# Reading an Interface, One Substitution at a Time

The target is a leucine rich repeat variant-containing protein from Actinomycetes, and the binder is a 72-residue minibinder. Every structure and every verdict on binding below comes from computation, not from the bench.

Target sequence: MAKTPERIWEEADLAARRLAGLALNPSTPQDVRQRIAYRAGLGPAERRALAVDPDPKVRLAVSVHPALSEEERAAIDYEVPTDCGFHHHPAPSVPRDPEDVRRDALCAHPMLRRKAARVHELPPDLVARLADDEDLGARVTLAQKHPPAELPDRPTGRLRRPRGPRGP

Starting binder sequence: MSIIEKAQEIFDDYEDNPDDITNEDVLDRLDELAESEGISPEELLKAILHAGLPPYDVEDELRDKEEELKRR

Co-folded model of the target and the binder:
């Protein structure tokens, strides 16, 4: 088996075609479909199929796909987890283009607003908006990434709460 | 095991161990894979991006790395 660039490209092309086939095949296991939904290279037919997947974890995973329009995203029946963990939910990579950051921070989808809250140099108007966001996960993520010393001069629960006396 | 399958294992490991494996670790592992297989890092990145292997969490860093390598 040769390791030339041409051979590797052929393997990559076959892998891309298998990805599409696995996404559209009803016999594909649910955990595989969920992983496929996170792939940036997922095509439009595959995205449409996974958007109506019988498994809600698959629908959530595809609902954050960067290639979806806001109208397409809004049509998906997804459930946003209340868990605020950074690595346990479908959270796309942190955007780097300022226009993408603003788009995500103003998006109706709470997971995308949580993603925007992780941006290192977030504009002050977006910091203020996310500090008052209706989604608890977005507010917690913002507070963790932008401690009070970095927040705009705005009274949003400035008193520190101890990490609960909920013991032990 | 093909180089594409080995790259898939790197991404699977990343996805299964998000608290332990950083995006930088993924980049390092991909560089090691390219070296061990005797292929340029740029060619490997082009192939894995074409194959659609990267999860969202790391894709932008890979595209940035690819663009950086094109300048050389």
């Amino acid at each position: 088996m040769a390791k030339t660039p041409e051979r590797i490209w052929e393997e990559a092309d076959l892998a891309a075609r298998r990805l599409a086939g696995l996404a559209l095949n009803p016999s594909t296991p649910q955990d595989v479909r969920q992983r496929i939904a996170y792939r940036a290279g997922l095509g439009p037919a595959e995205r449409r199929a996974l958007a109506v997947d019988p498994d809600p974890k698959v629908r959530l995973a595809v609902s954050v796909h960067p290639a979806l329009s806001e109208e397409e995203r809004a049509a998906i029946d997804y459930e946003v987890p209340t868990d605020c963990g950074f690595h346990h939910h479908p959270a796309p990579s942190v955007p780097r283009d300022p226009e993408d950051v603003r788009r995500d921070a103003l998006c109706a989808h709470p997971m995308l607003r949580r993603k925007a809250a992780r941006v290192h140099e977030l504009p002050p108007d977006l910091v203020a908006r996310l500090a008052d966001d209706e989604d608890l996960g977005a507010r917690v993520t913002l507070a963790q990434k932008h401690p009070p010393a970095e927040l705009p001069d705005r009274p949003t629960g400035r008193l520190r709460r101890p990490r609960g006396p909920r013991g032990p | 095991m093909s180089i594409i399958e080995k790259a898939q294992e790197i991404f699977d490991d990343y996805e299964d161990n998000p608290d332990d494996i950083t995006n930088e670790d993924v980049l390092d592992r991909l560089d090691e894979l390219a070296e061990s297989e005797g292929i340029s890092p740029e060619e490997l990145l082009k192939a894995i991006l074409h194959a659609g292997l990267p999860p969202y969490d790391v894709e932008d860093e890979l595209r940035d790395k690819e663009e950086e390598l094109k300048r050389r």

The binder starts with its first helix along the target's helices. There, the binder's I4 rests on the target's E11 and A12, while its D12, E15 and D16 form salt bridges with the target's R35. In helix 3, the binder's H50 sits against the target's W9, A12 and D13. The loop after it brings the binder's Y56 into a pocket lined by the target's Y38, A40, V64, H65, P66 and P92. In helix 4, the binder's D64 pairs with the target's R96.

Each design below changes the current baseline, which is the best design so far.

## 1. I to V at position 4, K to I at position 46

In helix 1, I4 lies on the target's E11 and A12. In helix 3, K46 only grazes the target's W9.

The model suggests that this pair leaves affinity for the target higher than before, so both substitutions join the baseline. V4 keeps its predecessor's contacts, and I46 now rests against W9. A likely reason is that a greasy side chain suits an aromatic neighbor better than a charged lysine does, though the pair was tested together.

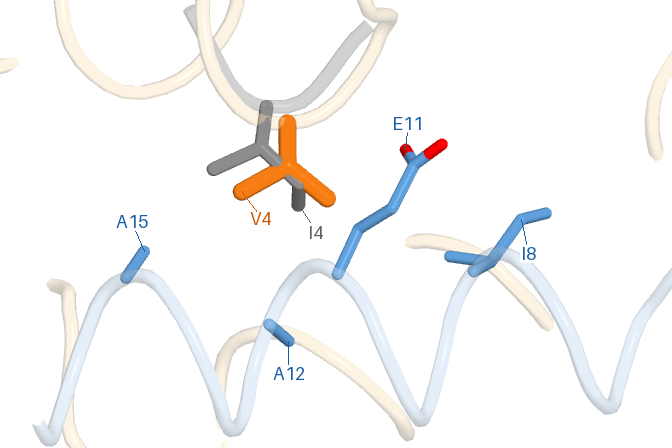
Close-up of I to V at position 4, with the target's I8, E11, A12 and A15. In every panel, a dashed line is a polar contact in that particular model; a bond that most other predictions lack is treated as absent in the text.

## 2. Y to I at position 14, E to W at position 43, D to S at position 57

Y14, in helix 1, lies on the target's P90. E43, in helix 3, touches the target's P5. D57, in the loop before helix 4, uses its backbone to hydrogen-bond the target's S93.

The binder bearing these three substitutions is predicted to stick to the target worse than the baseline, which stays as it was. W43 still meets P5 and S57 keeps its backbone bond, but I14 no longer touches the target. The lost aromatic contact at position 14 is a plausible cause, not a proven one.

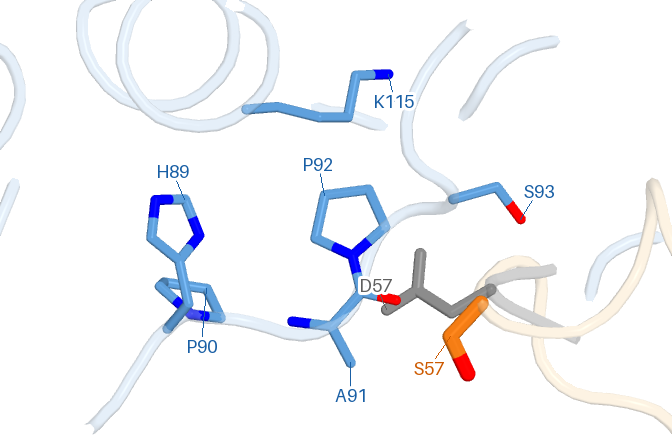
Close-up of D to S at position 57, with the target's H89, P90, A91, P92, S93 and K115.

## 3. Y to V at position 14, G to F at position 52

Y14 again starts against the target's P90. G52, in the loop after helix 3, shares a backbone-to-backbone hydrogen bond with the target's G41.

This variant is predicted to lose a great deal of affinity for the target, and the baseline is kept. The model cannot place it reliably, so its new contacts can't be read. Phenylalanine may simply be too bulky where a glycine sits this close to the target's backbone, but the change at position 14 could also contribute.

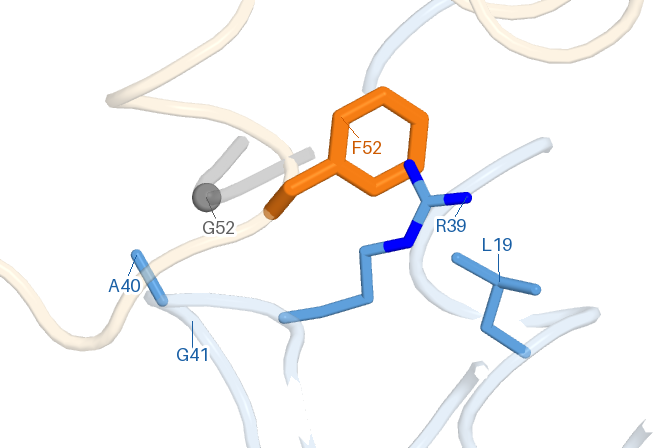
Close-up of G to F at position 52, laid onto the earlier design's pose, with the target's L19, R39, A40 and G41.

## 4. F to L at position 11, D to W at position 16, A to S at position 51

All three residues sit on helices. F11 brushes the target's R39, D16 forms a salt bridge with the target's R35, and A51 rests on the target's A12.

Together these substitutions are predicted to be strongly unfavorable for binding, and none is carried forward. W16 still lies against R35 but has no charge to pair with it, L11 loses its slight contact, and S51 keeps A12. The whole pose also shifts. The lost salt bridge may matter, but the contacts don't single out one culprit.

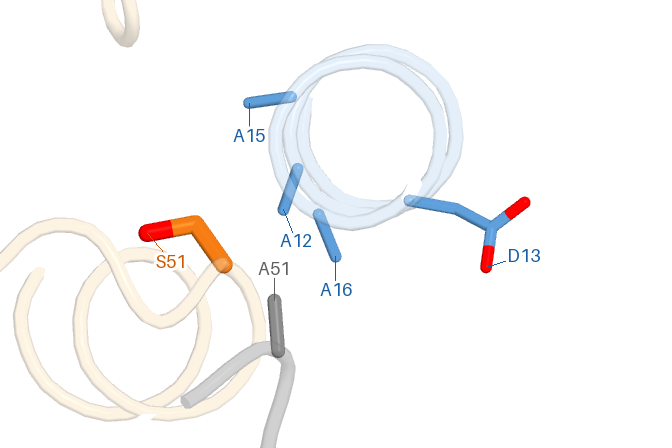
Close-up of A to S at position 51, with the target's A12, D13, A15 and A16.

## 5. E to D at position 15, D to H at position 60

E15, in helix 1, rests on the target's R35 and Y38. D60, in helix 4, hardly meets the target's S93.

The model suggests that this pair leaves affinity for the target higher than before, and both substitutions enter the baseline. D15 stays on Y38 and forms a salt bridge with the target's R39. H60 lies against the target's R96 and hydrogen-bonds to it. Firmer contact with two target arginines probably helps, though the design can't say which change matters more.

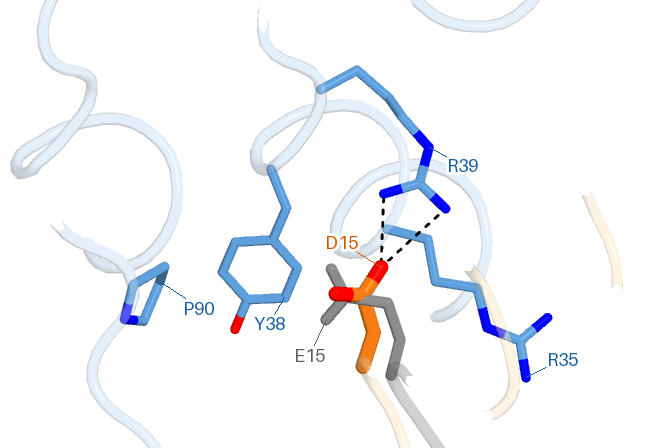
Close-up of E to D at position 15, with the target's R35, Y38, R39 and P90.

## 6. D to Q at position 16, D to N at position 19, P to F at position 54

D16 forms a salt bridge with the target's R35. D19, in the loop after helix 1, touches nothing on the target. P54, in the loop before helix 4, shares a backbone-to-backbone hydrogen bond with the target's A40.

The binder bearing these substitutions is predicted to stick to the target better than the baseline, and all three are carried forward. Q16 still rests on R35 without the salt bridge, and N19 remains free of the target. F54 keeps the backbone bond and adds its ring against A40. That extra nonpolar contact may be what helps, but the three changes are not separated.

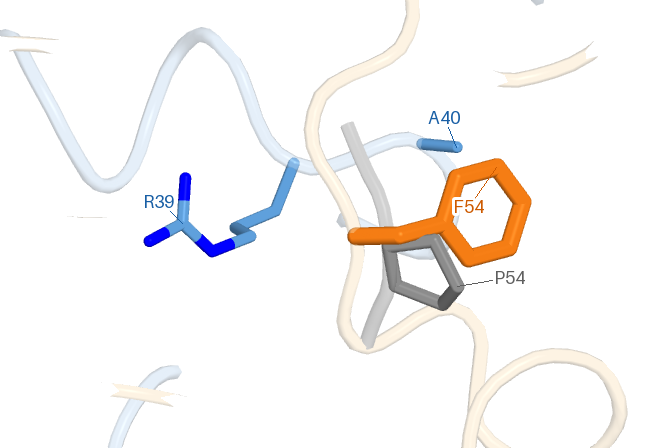
Close-up of P to F at position 54, with the target's R39 and A40.

## 7. D to N at position 12, I to F at position 21

D12, in helix 1, lies on the target's R35 and forms salt bridges with both R35 and R39. I21, in a loop, hydrogen-bonds through its backbone to the target's H89.

This variant is predicted to keep the affinity of the baseline, which is left unchanged. N12 loses the salt bridges but still rests on R35 and hydrogen-bonds to R39, while F21 loses touch with H89. The polar contacts left at position 12 may be enough to offset the missing charge.

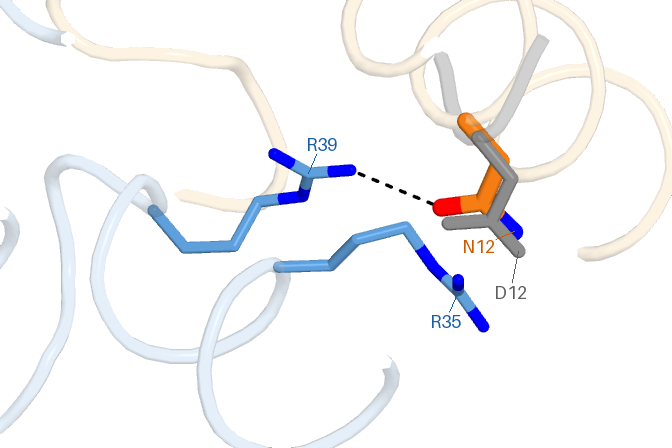
Close-up of D to N at position 12, with the target's R35 and R39.

## 8. Q to N at position 8, A to M at position 47, Y to F at position 56

Q8, in helix 1, hydrogen-bonds to the target's R39. A47, in helix 3, sits on the target's I8 and W9. Y56 fills its pocket and also hydrogen-bonds to the backbone of the target's A61.

The trio is predicted to be unfavorable for binding, and the baseline stands. N8 keeps its bond, and M47 trades W9 for A12. F56 stays in the pocket but, having no hydroxyl, loses the bond to A61. That loss is a reasonable suspect, with M47 another.

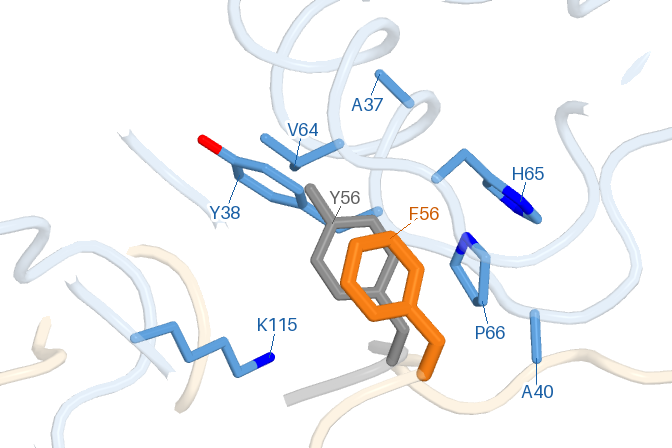
Close-up of Y to F at position 56, with the target's A37, Y38, A40, V64, H65, P66 and K115.

## 9. D to G at position 12, Y to N at position 14, E to D at position 37

D12 holds the target's R35 and R39. Y14, in this baseline, lies on the target's H89. E37, in helix 2, forms a salt bridge with the target's K3.

The model suggests that these substitutions leave affinity for the target far lower than before, so none is kept. G12 and D37 touch nothing, N14 only skims the target's Y38, and the pose shifts. Glycine has no side chain with which to answer two arginines, which likely accounts for part of the drop.

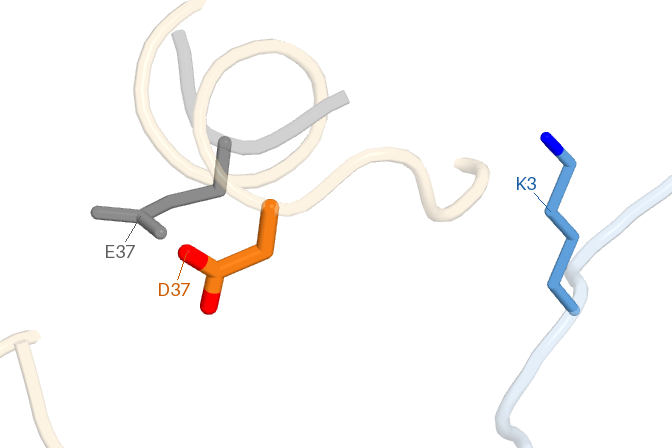
Close-up of E to D at position 37, with the target's K3.

## 10. P to D at position 55, H to D at position 60

P55, in the loop before helix 4, lightly touches the target's Y38 and R39. H60 rests on the target's S93 and R96, and its side chain hydrogen-bonds to the backbone of the target's V94.

The binder bearing this pair is predicted to stick to the target far worse than the baseline, which remains in place. No reliable pose emerges, so the contacts can't explain the result. One inference is that aspartate, lacking histidine's ring, cannot replace its contacts at position 60.

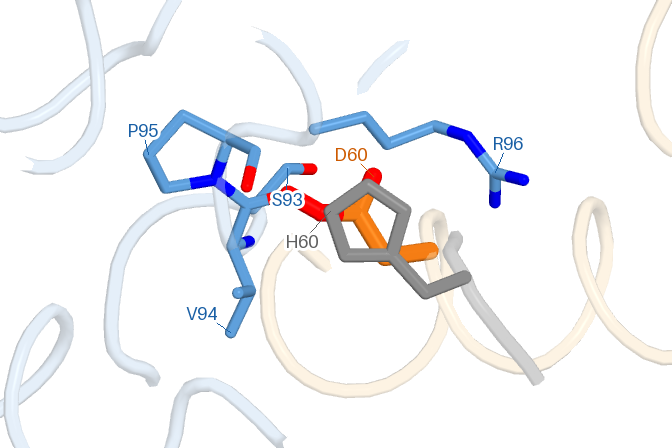
Close-up of H to D at position 60, with the target's S93, V94, P95 and R96.

## 11. Y to D at position 14, T to K at position 22

Y14 lies on the target's H89. T22, in the loop after helix 1, makes no contact with the target.

This variant is predicted to lose affinity for the target, and the baseline is retained. K22 is as free of the target as T22 was, while D14 loses H89. The small, charged aspartate offers no aromatic surface, so position 14 is the likelier source of the loss, though K22 isn't formally cleared.

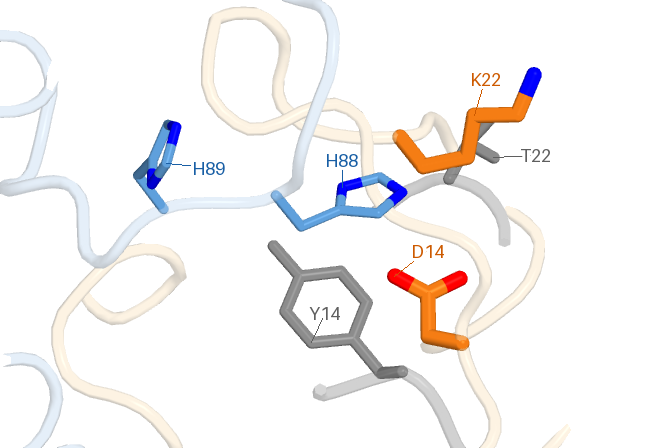
Close-up of Y to D at position 14 and T to K at position 22, with the target's H88 and H89.

## 12. D to E at position 15, F to P at position 54, E to Y at position 66

D15 rests on the target's R35 and Y38, forms a salt bridge with R39 and hydrogen-bonds to H88. F54 lies on the target's A40 and shares a backbone bond with it. E66, in helix 4, is clear of the target.

The combination is predicted to be unfavorable for binding, and the baseline doesn't change. E15 keeps Y38 and R39 but loses R35 and H88. P54 keeps only the backbone bond, and Y66 finds no partner. The thinner contacts at positions 15 and 54 fit the decline, without dividing the blame.

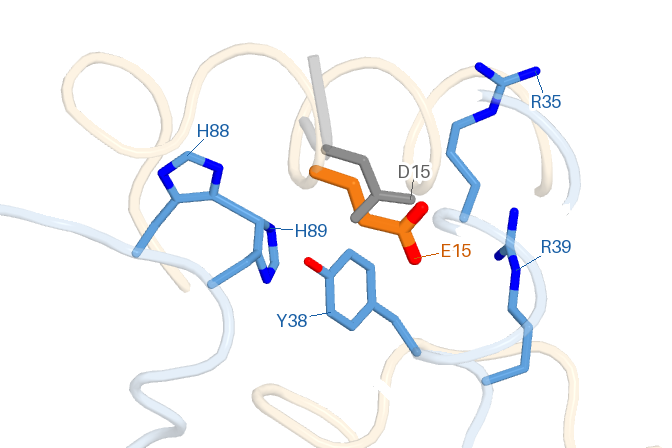
Close-up of D to E at position 15, with the target's R35, Y38, R39, H88 and H89.

## 13. A to E at position 47, H to V at position 50, D to E at position 64

A47 sits on the target's I8 and W9, and H50 also rests on W9. In helix 4, D64 forms a salt bridge with the target's R96.

The model suggests that this trio leaves affinity for the target far lower than before, and it is set aside. The pose is too uncertain to read new contacts. A charged glutamate facing nonpolar I8 and W9 is a plausible problem, but the other two changes can't be excluded.

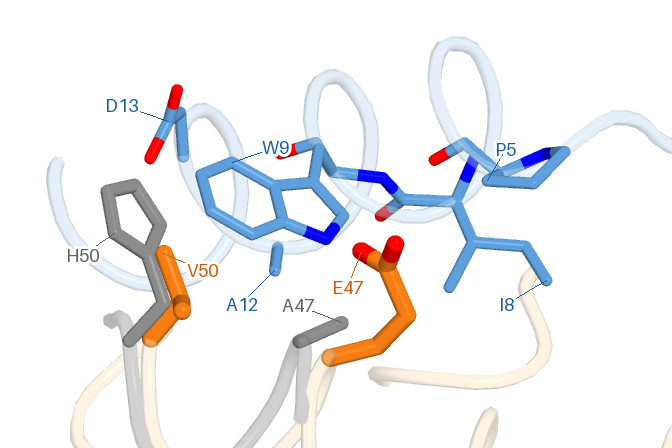
Close-up of H to V at position 50 and A to E at position 47, laid onto the earlier design's pose, with the target's P5, I8, W9, A12 and D13.

## 14. F to Y at position 11, F to R at position 54

F11 barely reaches the target's R39. F54 lies on the target's A40 and bonds to it backbone to backbone.

The binder bearing both substitutions is predicted to stick to the target far worse than the baseline, which carries on. Again the model gives no dependable pose. Arginine brings charge to a spot where a nonpolar ring met an alanine, a likely mismatch, although Y11 came along with it.

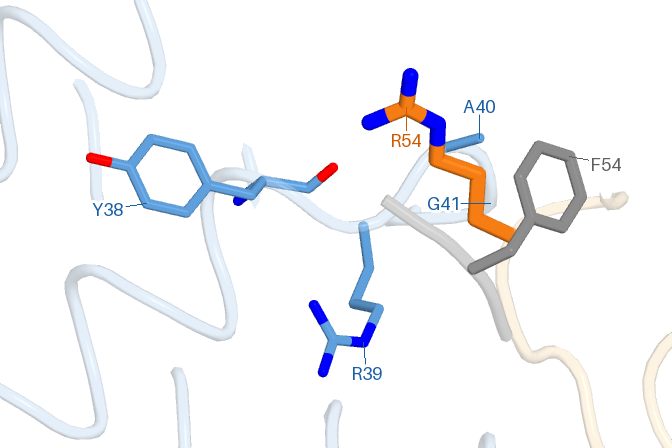
Close-up of F to R at position 54, laid onto the earlier design's pose, with the target's Y38, R39, A40 and G41.

## 15. V to L at position 4, I to L at position 39

V4 rests on the target's E11 and A12. I39, in the loop before helix 3, touches the target's K3 and I8.

This variant is predicted to lose affinity for the target, and the baseline holds. L4 keeps both contacts and adds I8, while L39 keeps I8 but drops K3. Elsewhere, D15 leaves the target's Y38, and D57 loses its bonds to H88 and S93. The larger side chain at position 4 may disturb the fit, but its own contacts don't show why.

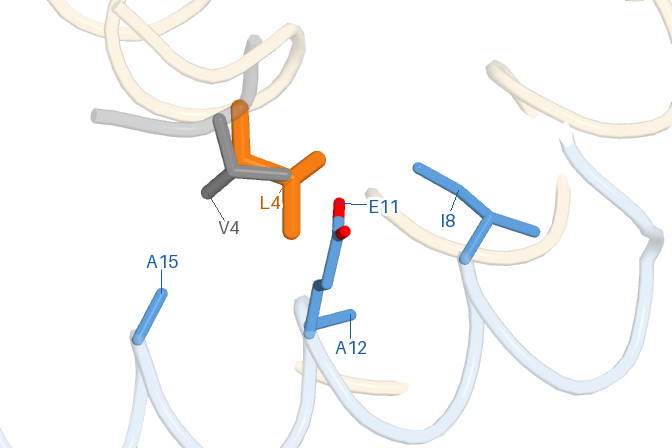
Close-up of V to L at position 4, with the target's I8, E11, A12 and A15.

## 16. A to M at position 51, E to A at position 61

A51 sits on the target's A12. E61, in helix 4, hydrogen-bonds to the target's S93.

The pair is predicted to be unfavorable for binding, so the baseline is unchanged. M51 reaches more of the target, adding D13 and A16 to A12. A61 has no polar group in its side chain and loses S93, and Y14 also comes away from H89. The lost polar contact may outweigh the extra reach of methionine.

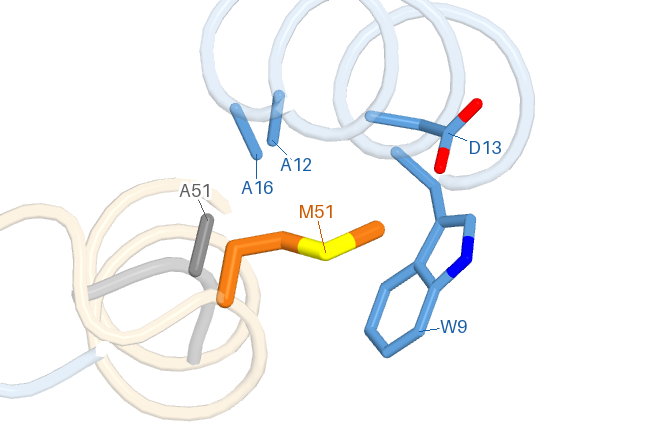
Close-up of A to M at position 51, with the target's W9, A12, D13 and A16.

## 17. I to Y at position 3, N to F at position 19

I3, near the start of helix 1, just meets the target's E11. N19 has no contact with the target.

The model suggests that this pair leaves affinity for the target far lower than before, and neither substitution is adopted. With no trustworthy pose and so little contact beforehand, the interface doesn't explain the size of the drop. Two bulky aromatic side chains may be hard to accommodate, but that is only a guess.

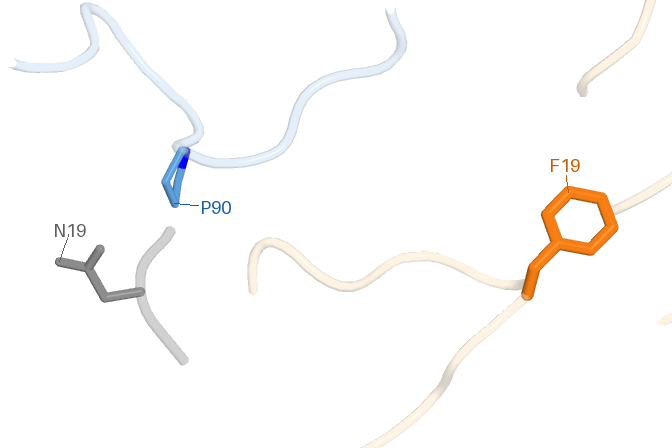
Close-up of N to F at position 19, laid onto the earlier design's pose, with the target's P90.

## 18. Y to T at position 14, P to H at position 18, E to L at position 59

Y14 and P18 both lie on the target's H89. E59, in helix 4, hydrogen-bonds through its backbone to the target's S93.

The binder bearing these three substitutions is predicted to stick to the target far worse than the baseline, which is kept. T14 and L59 touch nothing, and H18 scarcely meets H89. D15 also loses the target's Y38 and R39. Threonine is too small to replace tyrosine's ring, which probably contributes.

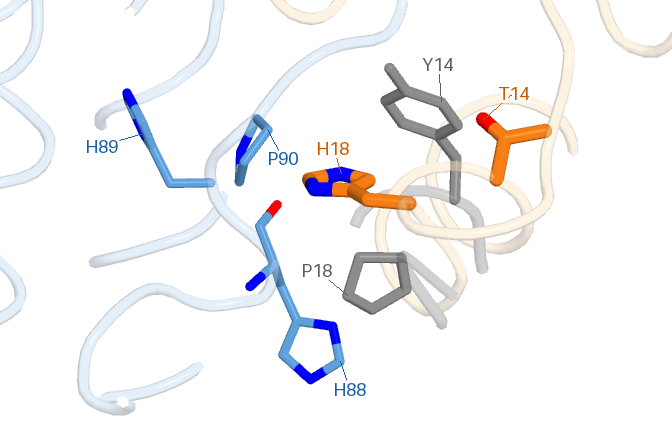
Close-up of P to H at position 18 and Y to T at position 14, with the target's H88, H89 and P90.

## 19. Y to N at position 14, A to M at position 51

Y14 lies on the target's H89, and A51 on the target's A12.

This variant is predicted to lose a great deal of affinity for the target, and the baseline remains. M51 adds D13 to its contact with A12, but N14 touches nothing. D12 loses its salt bridge with R35, and D15 loses both Y38 and R39. Asparagine's lack of an aromatic ring is a likely factor, though M51 may share the blame.

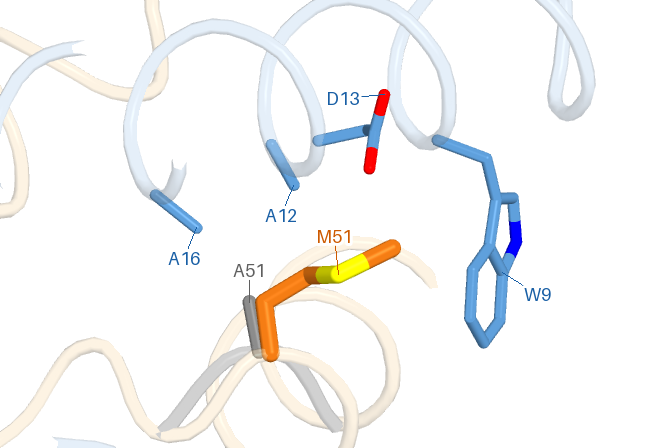
Close-up of A to M at position 51, with the target's W9, A12, D13 and A16.

## The best design

The overall best is the sixth design. It differs from the start by V4, D15, Q16, N19, I46, F54 and H60, and is predicted to bind far better.

Final binder sequence: MSIVEKAQEIFDDYDQNPNDITNEDVLDRLDELAESEGISPEELLIAILHAGLFPYDVEHELRDKEEELKRR

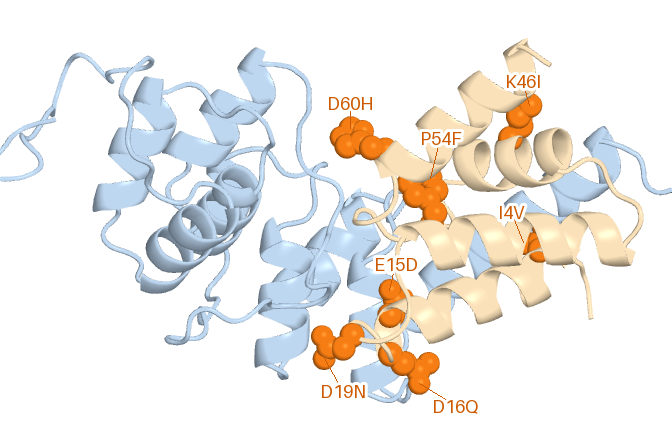
The whole final complex, with the target pale blue, the binder pale orange and the side chains that differ from the start shown as orange spheres.

## What this target wants from a binder

The predictions favor a first helix that answers the target's R35 and R39 with acidic or polar side chains. Aspartate serves at positions 12 and 15. Asparagine is tolerated at 12, while glycine there appeared in a much weaker design. Position 16 works with glutamine, so a charge isn't essential there.

Position 14 gives the most consistent lesson: keep tyrosine, which rests on the target's H89. Isoleucine, valine, asparagine, aspartate and threonine all appeared in weaker designs, though always with other changes.

Against the target's I8, W9 and A12, the predictions favor modest nonpolar side chains: valine at 4, isoleucine at 46 and alanine at 47 and 51. Methionine at 51 gained contacts, yet both designs carrying it lost ground. More contact is not always better.

In the loop before helix 4, glycine at 52, phenylalanine at 54 and tyrosine at 56 look worth keeping. In helix 4, histidine at 60 and acids at 61 and 64 suit the target's stretch from S93 to R96. The things to avoid are charge against the nonpolar patch, bulk where the backbones meet, and the loss of tyrosine's ring at 14. Since most substitutions were tested in company, these are leanings rather than rules.